Mutating a nanobody against Donghicola acetolactate synthase

The surface this nanobody covers on acetolactate synthase from Donghicola is made mostly of beta strands, bordered by loops and a bit of helix. It mixes aromatic and aliphatic side chains with charged ones. All structures and outcomes here come from computational predictions of the interface, not from measurements.

The target sequence, possibly one domain of the protein: MSVVRISVFVALFGAATTAAGQEGAPTVPSGLDLSLQEVILENLPDGKVQARYRYLAPDLADAGYDRVAGDFPALCDQYALPELTGQGHDVAHIILSMSDRPVVFGDSDPEAVQFFEAFSVTDATCVWEAF

The starting nanobody: QVQLVESGGGSAQPGGSLRLSCAVSGSIDRILFLGWFRQAPGKQRELVARILRDDNPANYADSVKGRFTISRDNGWNTVYLQSNSLKPEDSAVYYCNVLTRNDDGSGLDDYWGQGTQVTVSS

Backbone model:
């Protein structure tokens, strides 16, 4: 069941980036409680990477997208990009997600509330992707 | 809403070929990218091939470069993965993935299919 998946593998590997040390919650403009579930790195041509930072936000459904939209650039510029750069990665894109409950990467959970945003990295700055 | 349905998986001998298809239905006007991922037992799901909207050459994992080709139809209704020169290490469940701007403009939606098994005999 979902609980087992939550604890099993992300927690055991929380170490993966525990740079954040951690269980520390990032501070975002909306004030929403967030915690990092996992980081996924995907290799791209020319030695670049795309990263996915997947956050849990239990109160996300109540907050709604309009309240948290500004959190995404803050997470990208203040947490994700600095961490990746500090690890020596040449970052092309960062995809950020928030979910009100744990969802395994690649799963579809119609009961989960999730928001995603994507950024390009230009001049060491996150630029919101325009479509 | 977008729905993805994979097909074309199955068994193959080493050196064989399979053509995977992903039928894409729903609101697809604002696709950021389409991709194929795969996951073998006990391994993390990994990118195999990816196409960006309006853009340039597809990206391929090093392990499949030269052997696999991703493509799509003009309407983005079907995405293909032509998998040639198959090897036992290509055995995995293959998943189609689409990232698109949602209908009301609030964020992106990340869609996955249910997967199709590819098994290459060892």
């Amino acid at each position: 069941m979902s609980v087992v998946r939550i604890s099993v593998f992300v927690a055991l590997f929380g170490a993966a980036t525990t740079a954040a040390g951690q269980e520390g919650a990032p501070t975002v403009p909306s004030g929403l409680d967030l915690s990092l579930q996992e980081v996924i790195l995907e290799n791209l041509p020319d030695g670049k990477v795309q990263a996915r930072y997947r956050y849990l936000a239990p109160d996300l459904a109540d907050a709604g997208y309009d309240r948290v939209a500004g959190d995404f650039p803050a997470l990208c510029d203040q947490y994700a990009l600095p961490e990746l750069t500090g690890q020596g990665h040449d970052v092309a894109h960062i995809i950020l997600s928030m979910s009100d409950r744990p969802v395994v990467f690649g799963d579809s959970d119609p009961e989960a509330v999730q928001f995603f945003e994507a950024f390009s990295v230009t001049d060491a700055t996150c630029v919101w992707e325009a479509f | 809403q977008v729905q993805l349905v994979e097909s074309g998986g199955g068994s193959a001998q080493p050196g064989g070929s399979l053509r995977l298809s992903c039928a894409v239905s729903g609101s697809i006007d604002r696709i950021l990218f389409l991709g194929w991922f795969r996951q073998a037992p006990g391994k993390q799901r990994e990118l195999v091939a990816r196409i960006l909207r309006d853009d340039n050459p597809a990206n391929y994992a090093d392990s499949v470069k030269g052997r696999f080709t991703i493509s799509r139809d003009n309407g983005w209704n079907t995405v293909y993965l032509q998998s040639n020169s198959l090897k036992p290490e290509d055995s995995a469940v293959y998943y189609c993935n689409v990232l698109t701007r949602n209908d009301d403009g609030s964020g992106l939606d990340d869609y996955w299919g249910q997967g199709t098994q590819v098994t290459v005999s060892s």

Residues are numbered sequentially along each chain, not by an antibody scheme. Each step mutates the current lead, the best design so far.

Step 1 makes L32→H/L108→Y in the binder. L32, in CDR1, rests on target F131. L108, in CDR3, forms a backbone-to-backbone hydrogen bond with target F116 and lies against F116, E117, A118 and F131. Relative to the starting design, the pair is predicted to strongly disfavor complex formation, and it is dropped. No reliable pose emerges, so there are no new contacts to read. One or both sites may be unable to take a more polar ring in place of leucine.

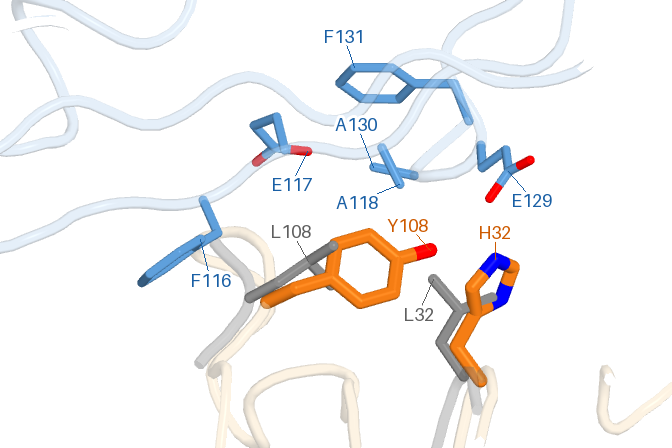
Binder L108→Y and L32→H near target F116, E117, A118 and F131, with old side chains gray, new ones orange and target residues blue. Only one of the repeated predictions is pictured each time, with dashes for its possible hydrogen bonds; the text counts only contacts that most of the models share.

Step 2 makes L52→Y/L99→F. L52, in CDR2, has no stable contact with the target, and L99, in CDR3, only grazes target I95. The predicted call is enhanced binding, and this becomes the current lead. Y52 hydrogen bonds to target Q50, while F99 packs against target I95 and F116. Binder R50 also gains a salt bridge to target E42, though it sits near the like-charged target R52. The larger ring at 99 plausibly covers hydrophobic surface that leucine hardly reached, but either mutation could supply the gain.

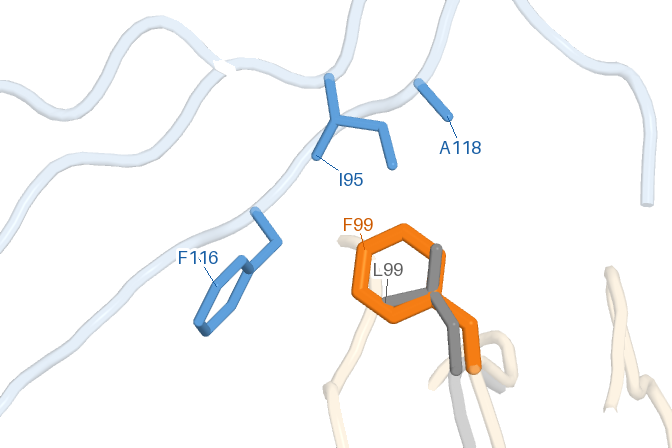
Binder L99→F beside target I95, F116 and A118.

Step 3 makes R50→I/G107→F/D110→E. Besides its two charged neighbors, binder R50 has a hydrogen bond to target Q50. In CDR3, G107 skims target Y65, F116 and E117, and D110 lies on target F116. Taken as a whole, this variant is expected to bind more tightly than the current lead, and it takes over. F107 packs against target Y65 and F115, E110 stays on F116, and I50 brushes target L44 and Q50. Framework L47 now meets target E42, while binder L32 leaves F131. Added packing and relief of charge repulsion may both help, evidently enough to cover the lost salt bridge.

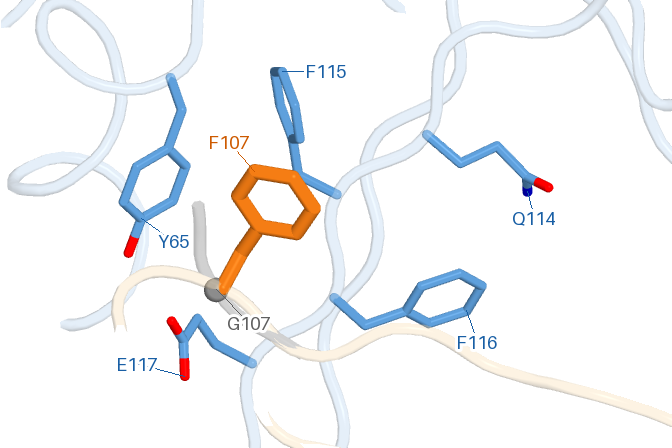
Binder G107→F beside target Y65, F115 and F116.

Step 4 makes A58→P/S106→W. A58, in CDR2, makes no lasting contact, and S106, in CDR3, sits against target Y65. The predicted effect on binding is negative, so the current lead stays. W106 keeps the packing and adds a backbone hydrogen bond to Y65, and binder E110 gains a salt bridge with target R52. These contacts do not explain the loss. Proline may strain the CDR2 backbone.

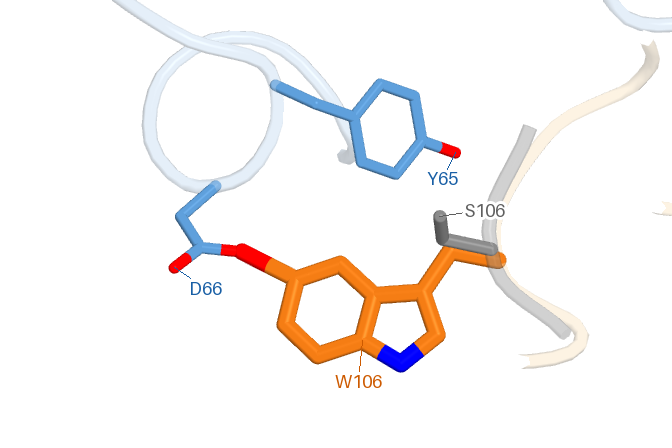
Binder S106→W beside target Y65 and D66.

Step 5 makes N102→D/S106→W, pairing the same replacement of the serine on target Y65 with a change at a CDR3 residue that has no regular partner. Introducing them is predicted to leave binding about where it was, and neither is kept. The pose shifts, and neither new residue holds a contact. Binder Y52 packs against target Q50 and E110 pairs with target R52, but L108 loses its backbone bond to F116. Gains and losses may cancel, and tryptophan at 106 is apparently not always harmful.

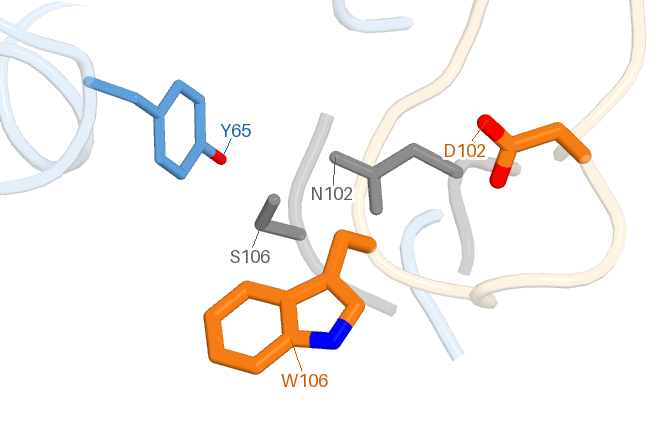
Binder S106→W and N102→D, shown with target Y65.

Step 6 makes Y52→W/R101→L. In the current lead, Y52 lies against target H93 and F131, and R101, in CDR3, forms salt bridges with target E117 and E129. Relative to that lead, the pair seems in the model to disfavor complex formation, and it is set aside. W52 contacts target H93, A118 and E129, L101 contacts target A130, and binder L32 reaches E129. Losing charge pairing beside two glutamates could be the cost, but so could the bulk of tryptophan.

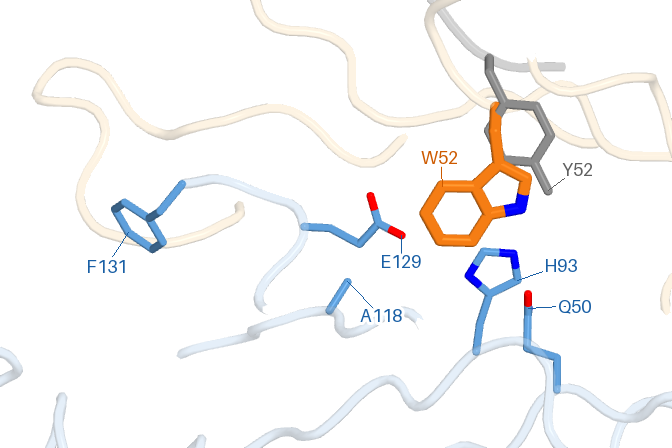
Binder Y52→W among target H93, A118, E129 and F131.

Step 7 makes R101→F/F107→M, replacing the same salt-bridging arginine and the ring on target Y65 and F115. The predicted call is little change in binding, and the current lead stands. F101 spreads over target E129, A130 and F131, and M107 keeps both of the ring's partners. Binder R30 gains target F131, while S106 leaves Y65. The salt bridges thus appear replaceable, perhaps because phenylalanine offers broader packing than leucine did.

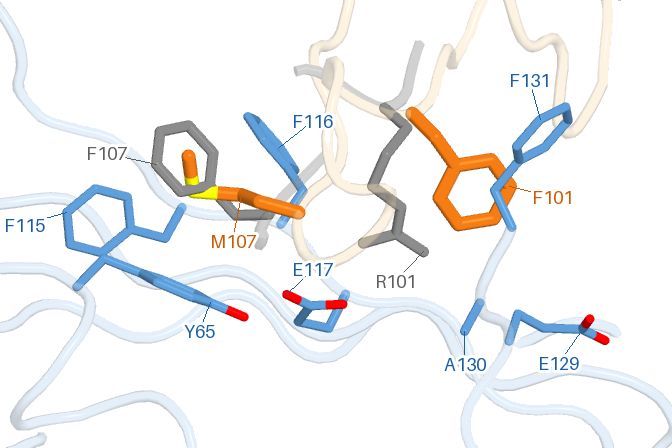
Binder F107→M and R101→F with target Y65, F115, E117, E129 and F131.

Step 8 makes N59→I/D109→E. N59, in CDR2, rests on target L44 and P45, while D109, in CDR3, has no consistent contact. On its own, this variant is predicted to bind more tightly than the current lead, and both mutations are carried forward. I59 touches the same residues as before, and E109 just reaches target F116. Isoleucine probably suits a leucine and proline surface better than a polar amide does, although its share is not isolated.

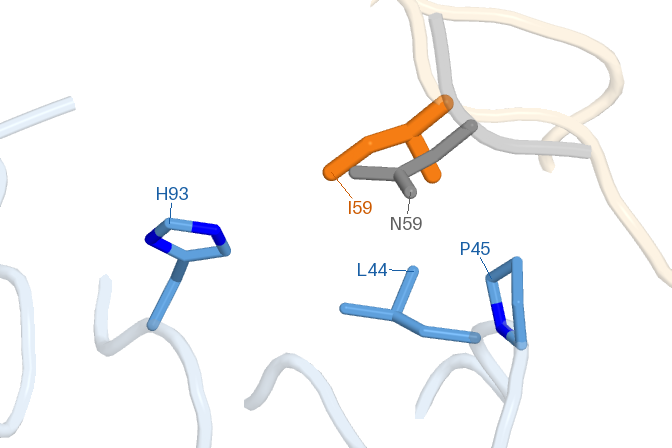
Binder N59→I beside target L44, P45 and H93.

Step 9 makes S106→N/F107→S. Both original residues contact target Y65, and F107 also contacts F115. Introducing the pair is expected to leave binding essentially intact, and the current lead is retained. N106 lightly touches target Y65 and E117, and S107 still meets Y65 and F115. Binder R30 and L32 replace F33 and Y52 on target F131, and R101 hydrogen bonds to the backbone of target E129. A ring at 107 therefore looks dispensable, a reason not to credit it alone for step 3.

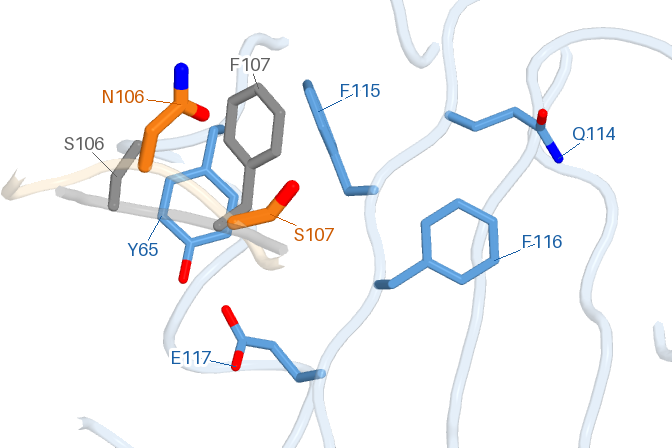
Binder F107→S and S106→N near target Y65, F115 and E117.

Step 10 makes D54→G/F99→Y. D54, in CDR2, has only a glancing contact with target F131, and F99 sits on target I95 and F116. The computed effect on binding is positive, and the variant becomes the current lead. Y99 preserves the packing and adds a hydrogen bond to target R52, while G54 holds no contact. Tyrosine seems suited to a hydrophobic patch with a polar edge, though removing the aspartate may also help.

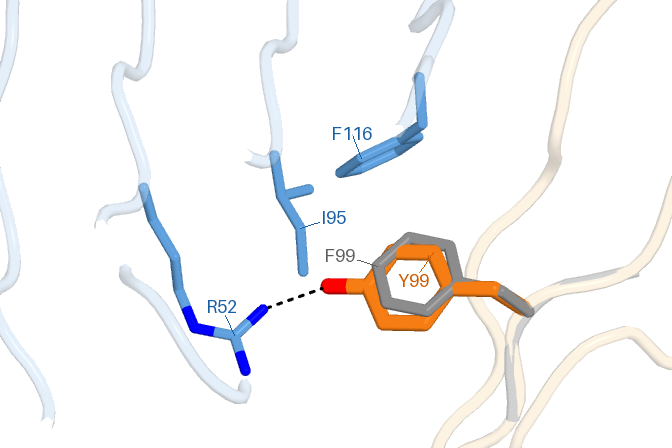
Binder F99→Y beside target R52, I95 and F116.

Step 11 makes S106→G/F107→V, again changing the residues that between them cover target Y65 and F115. Relative to the current lead, these mutations are predicted to disfavor complex formation, and they are discarded. G106 loses its contact, and V107 reaches only Y65. Since serine was tolerated at 107, smaller size alone is an unlikely cause. Lost contact with F115, or a loop loosened by glycine, fits better.

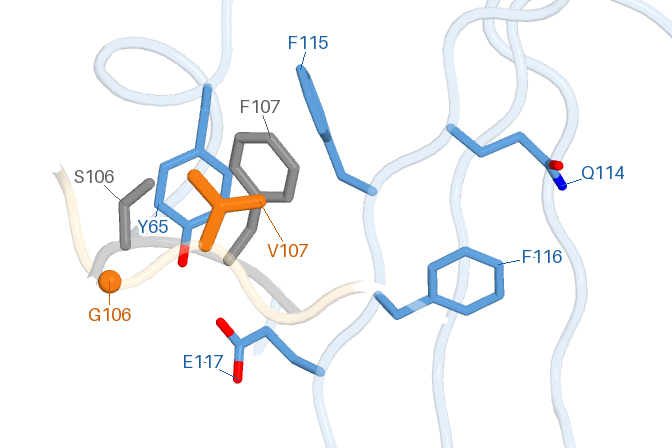
Binder F107→V and S106→G near target Y65 and F115.

Step 12 makes L32→F/Y99→N/L108→D. L32 now grazes target E129, Y99 engages target R52, I95 and F116, and L108 lies on target F116 and E117 with its backbone bond to F116. The predicted call is sharply reduced binding, and the current lead stays. In a shifted pose, F32 contacts target F116 and F131, and N99 scarcely reaches F116. D108 pairs its backbone with target Q114, packs against F115 and F116, and hydrogen bonds to the F116 backbone. Binder F33, I59 and S106 lose target I95, P45 and Y65, respectively. Putting small polar groups at two central packing positions probably unseats the interface.

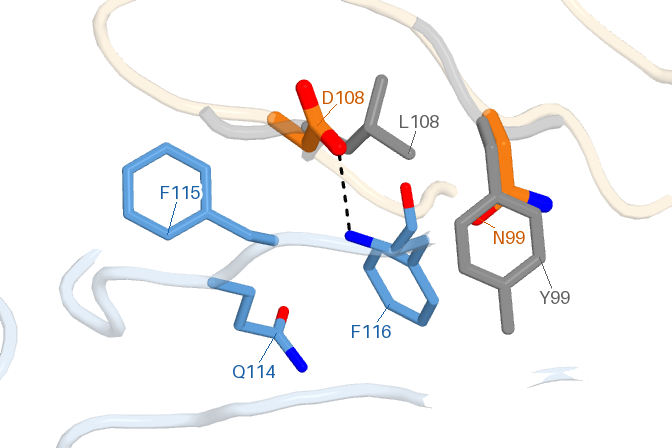
Binder L108→D and Y99→N near target Q114, F115 and F116, with the old binder laid onto the new pose.

Step 13 makes Y52→F/Y99→F, removing two hydroxyls. Y52 by now only brushes target H93, while Y99 bonds to target R52 and covers I95 and F116. Taken alone, the modelled variant may well bind about as tightly as the current lead, which is kept. F52 packs against target F131, and F99 retains its packing without the hydrogen bond. Either that bond is worth little or the new contact at 52 makes up for it.

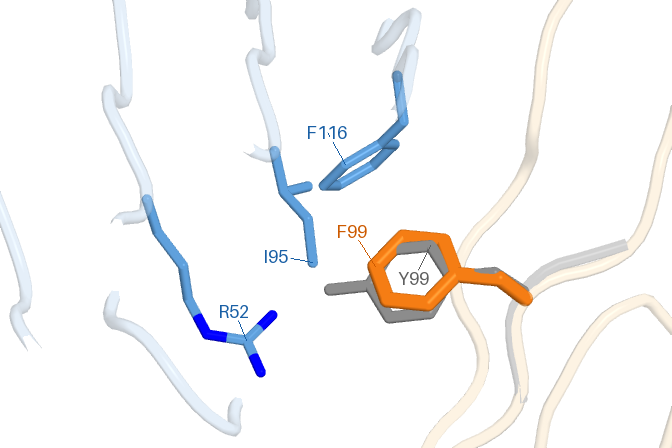
Binder Y99→F beside target R52, I95 and F116.

Step 14 makes Y99→W/F107→I, changing the ring at target R52, I95 and F116 and the ring at target Y65 and F115. The predicted effect on binding is strongly negative, and neither mutation is adopted. The model finds no dependable placement for the binder. Tryptophan may be too large for the site, or beta-branched isoleucine may distort the loop, which would also fit the result with valine.

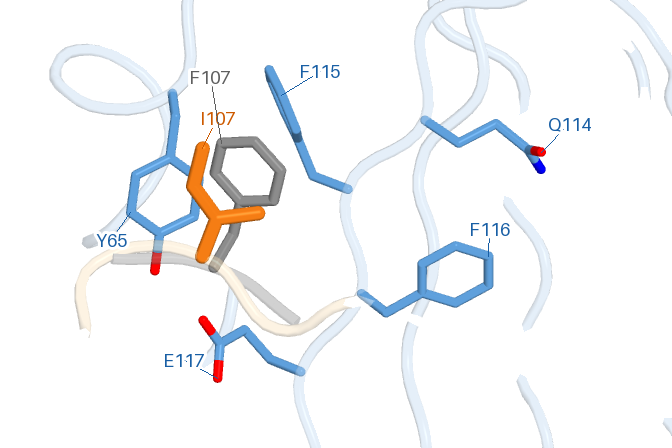
Binder F107→I near target Y65, F115 and F116.

Step 15 makes I59→L/F107→L/L108→I. I59 rests on target L44 and P45, F107 on target Y65 and F115, and L108 on target F116 and E117, with its backbone bonded to F116. Introducing the three is predicted to lower binding greatly, so the current lead remains. The pose is too uncertain for contacts to explain why. All three residues stay hydrophobic, which suggests that shape matters, possibly through branching next to the paired backbone at 108.

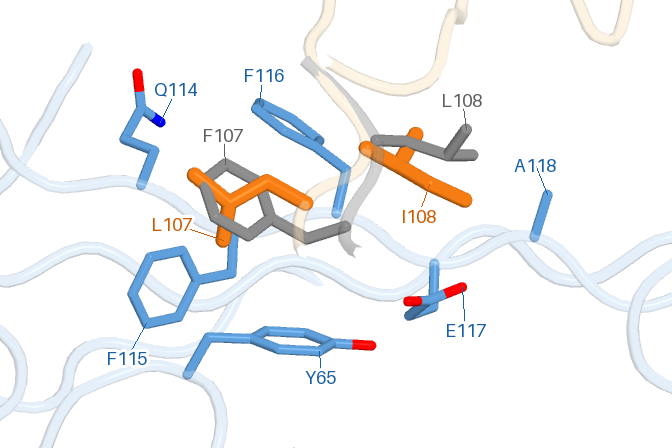
Binder L108→I and F107→L near target Y65, F115, F116 and E117.

The best design overall is the lead from step 10: QVQLVESGGGSAQPGGSLRLSCAVSGSIDRILFLGWFRQAPGKQRELVAIIYRGDNPAIYADSVKGRFTISRDNGWNTVYLQSNSLKPEDSAVYYCNVYTRNDDGSFLEEYWGQGTQVTVSS

It carries R50→I/L52→Y/D54→G/N59→I/L99→Y/G107→F/D109→E/D110→E. It is predicted to bind far better than the starting nanobody, and its interface is modelled with confidence.

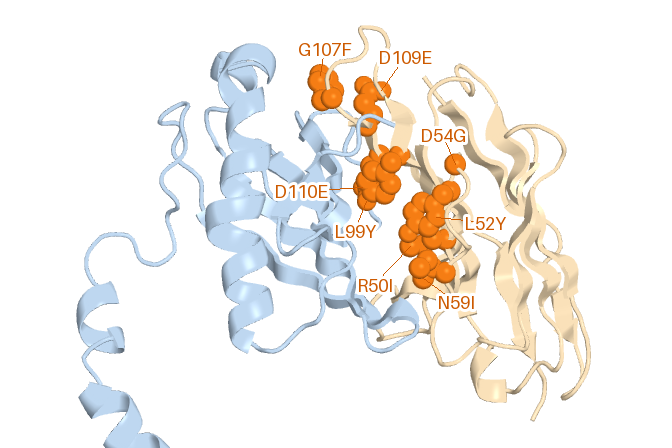
The final complex, with the target pale blue, the binder pale orange and side chains that differ from the start as orange spheres.

The predictions favor a binder whose CDR3 lies along the target strand around F116. Binder position 108 does best as leucine, with its backbone bonded to F116, and position 99 as tyrosine or phenylalanine over target I95 and F116. Position 107 accepts phenylalanine, methionine or serine, each touching both target Y65 and F115, with serine at 106 alongside. Position 101 can be an arginine paired with target E117 or a phenylalanine packed nearby, and isoleucine at 59 suits target L44 and P45. Around these, binder F33 covers target I95 and F131, E110 lies on target F116, L47 meets target E42, and framework F37, R45 and W112 hold the target loop at F105 and G106.

The predictions argue against replacing binder L108, against asparagine or tryptophan at 99, and against valine, isoleucine or leucine at 107. Proline at 58, glycine at 106, and tryptophan at 52 with leucine at 101 also appear in designs predicted to bind less well. Each was tested alongside other mutations, so these cautions apply most firmly to the combinations tried.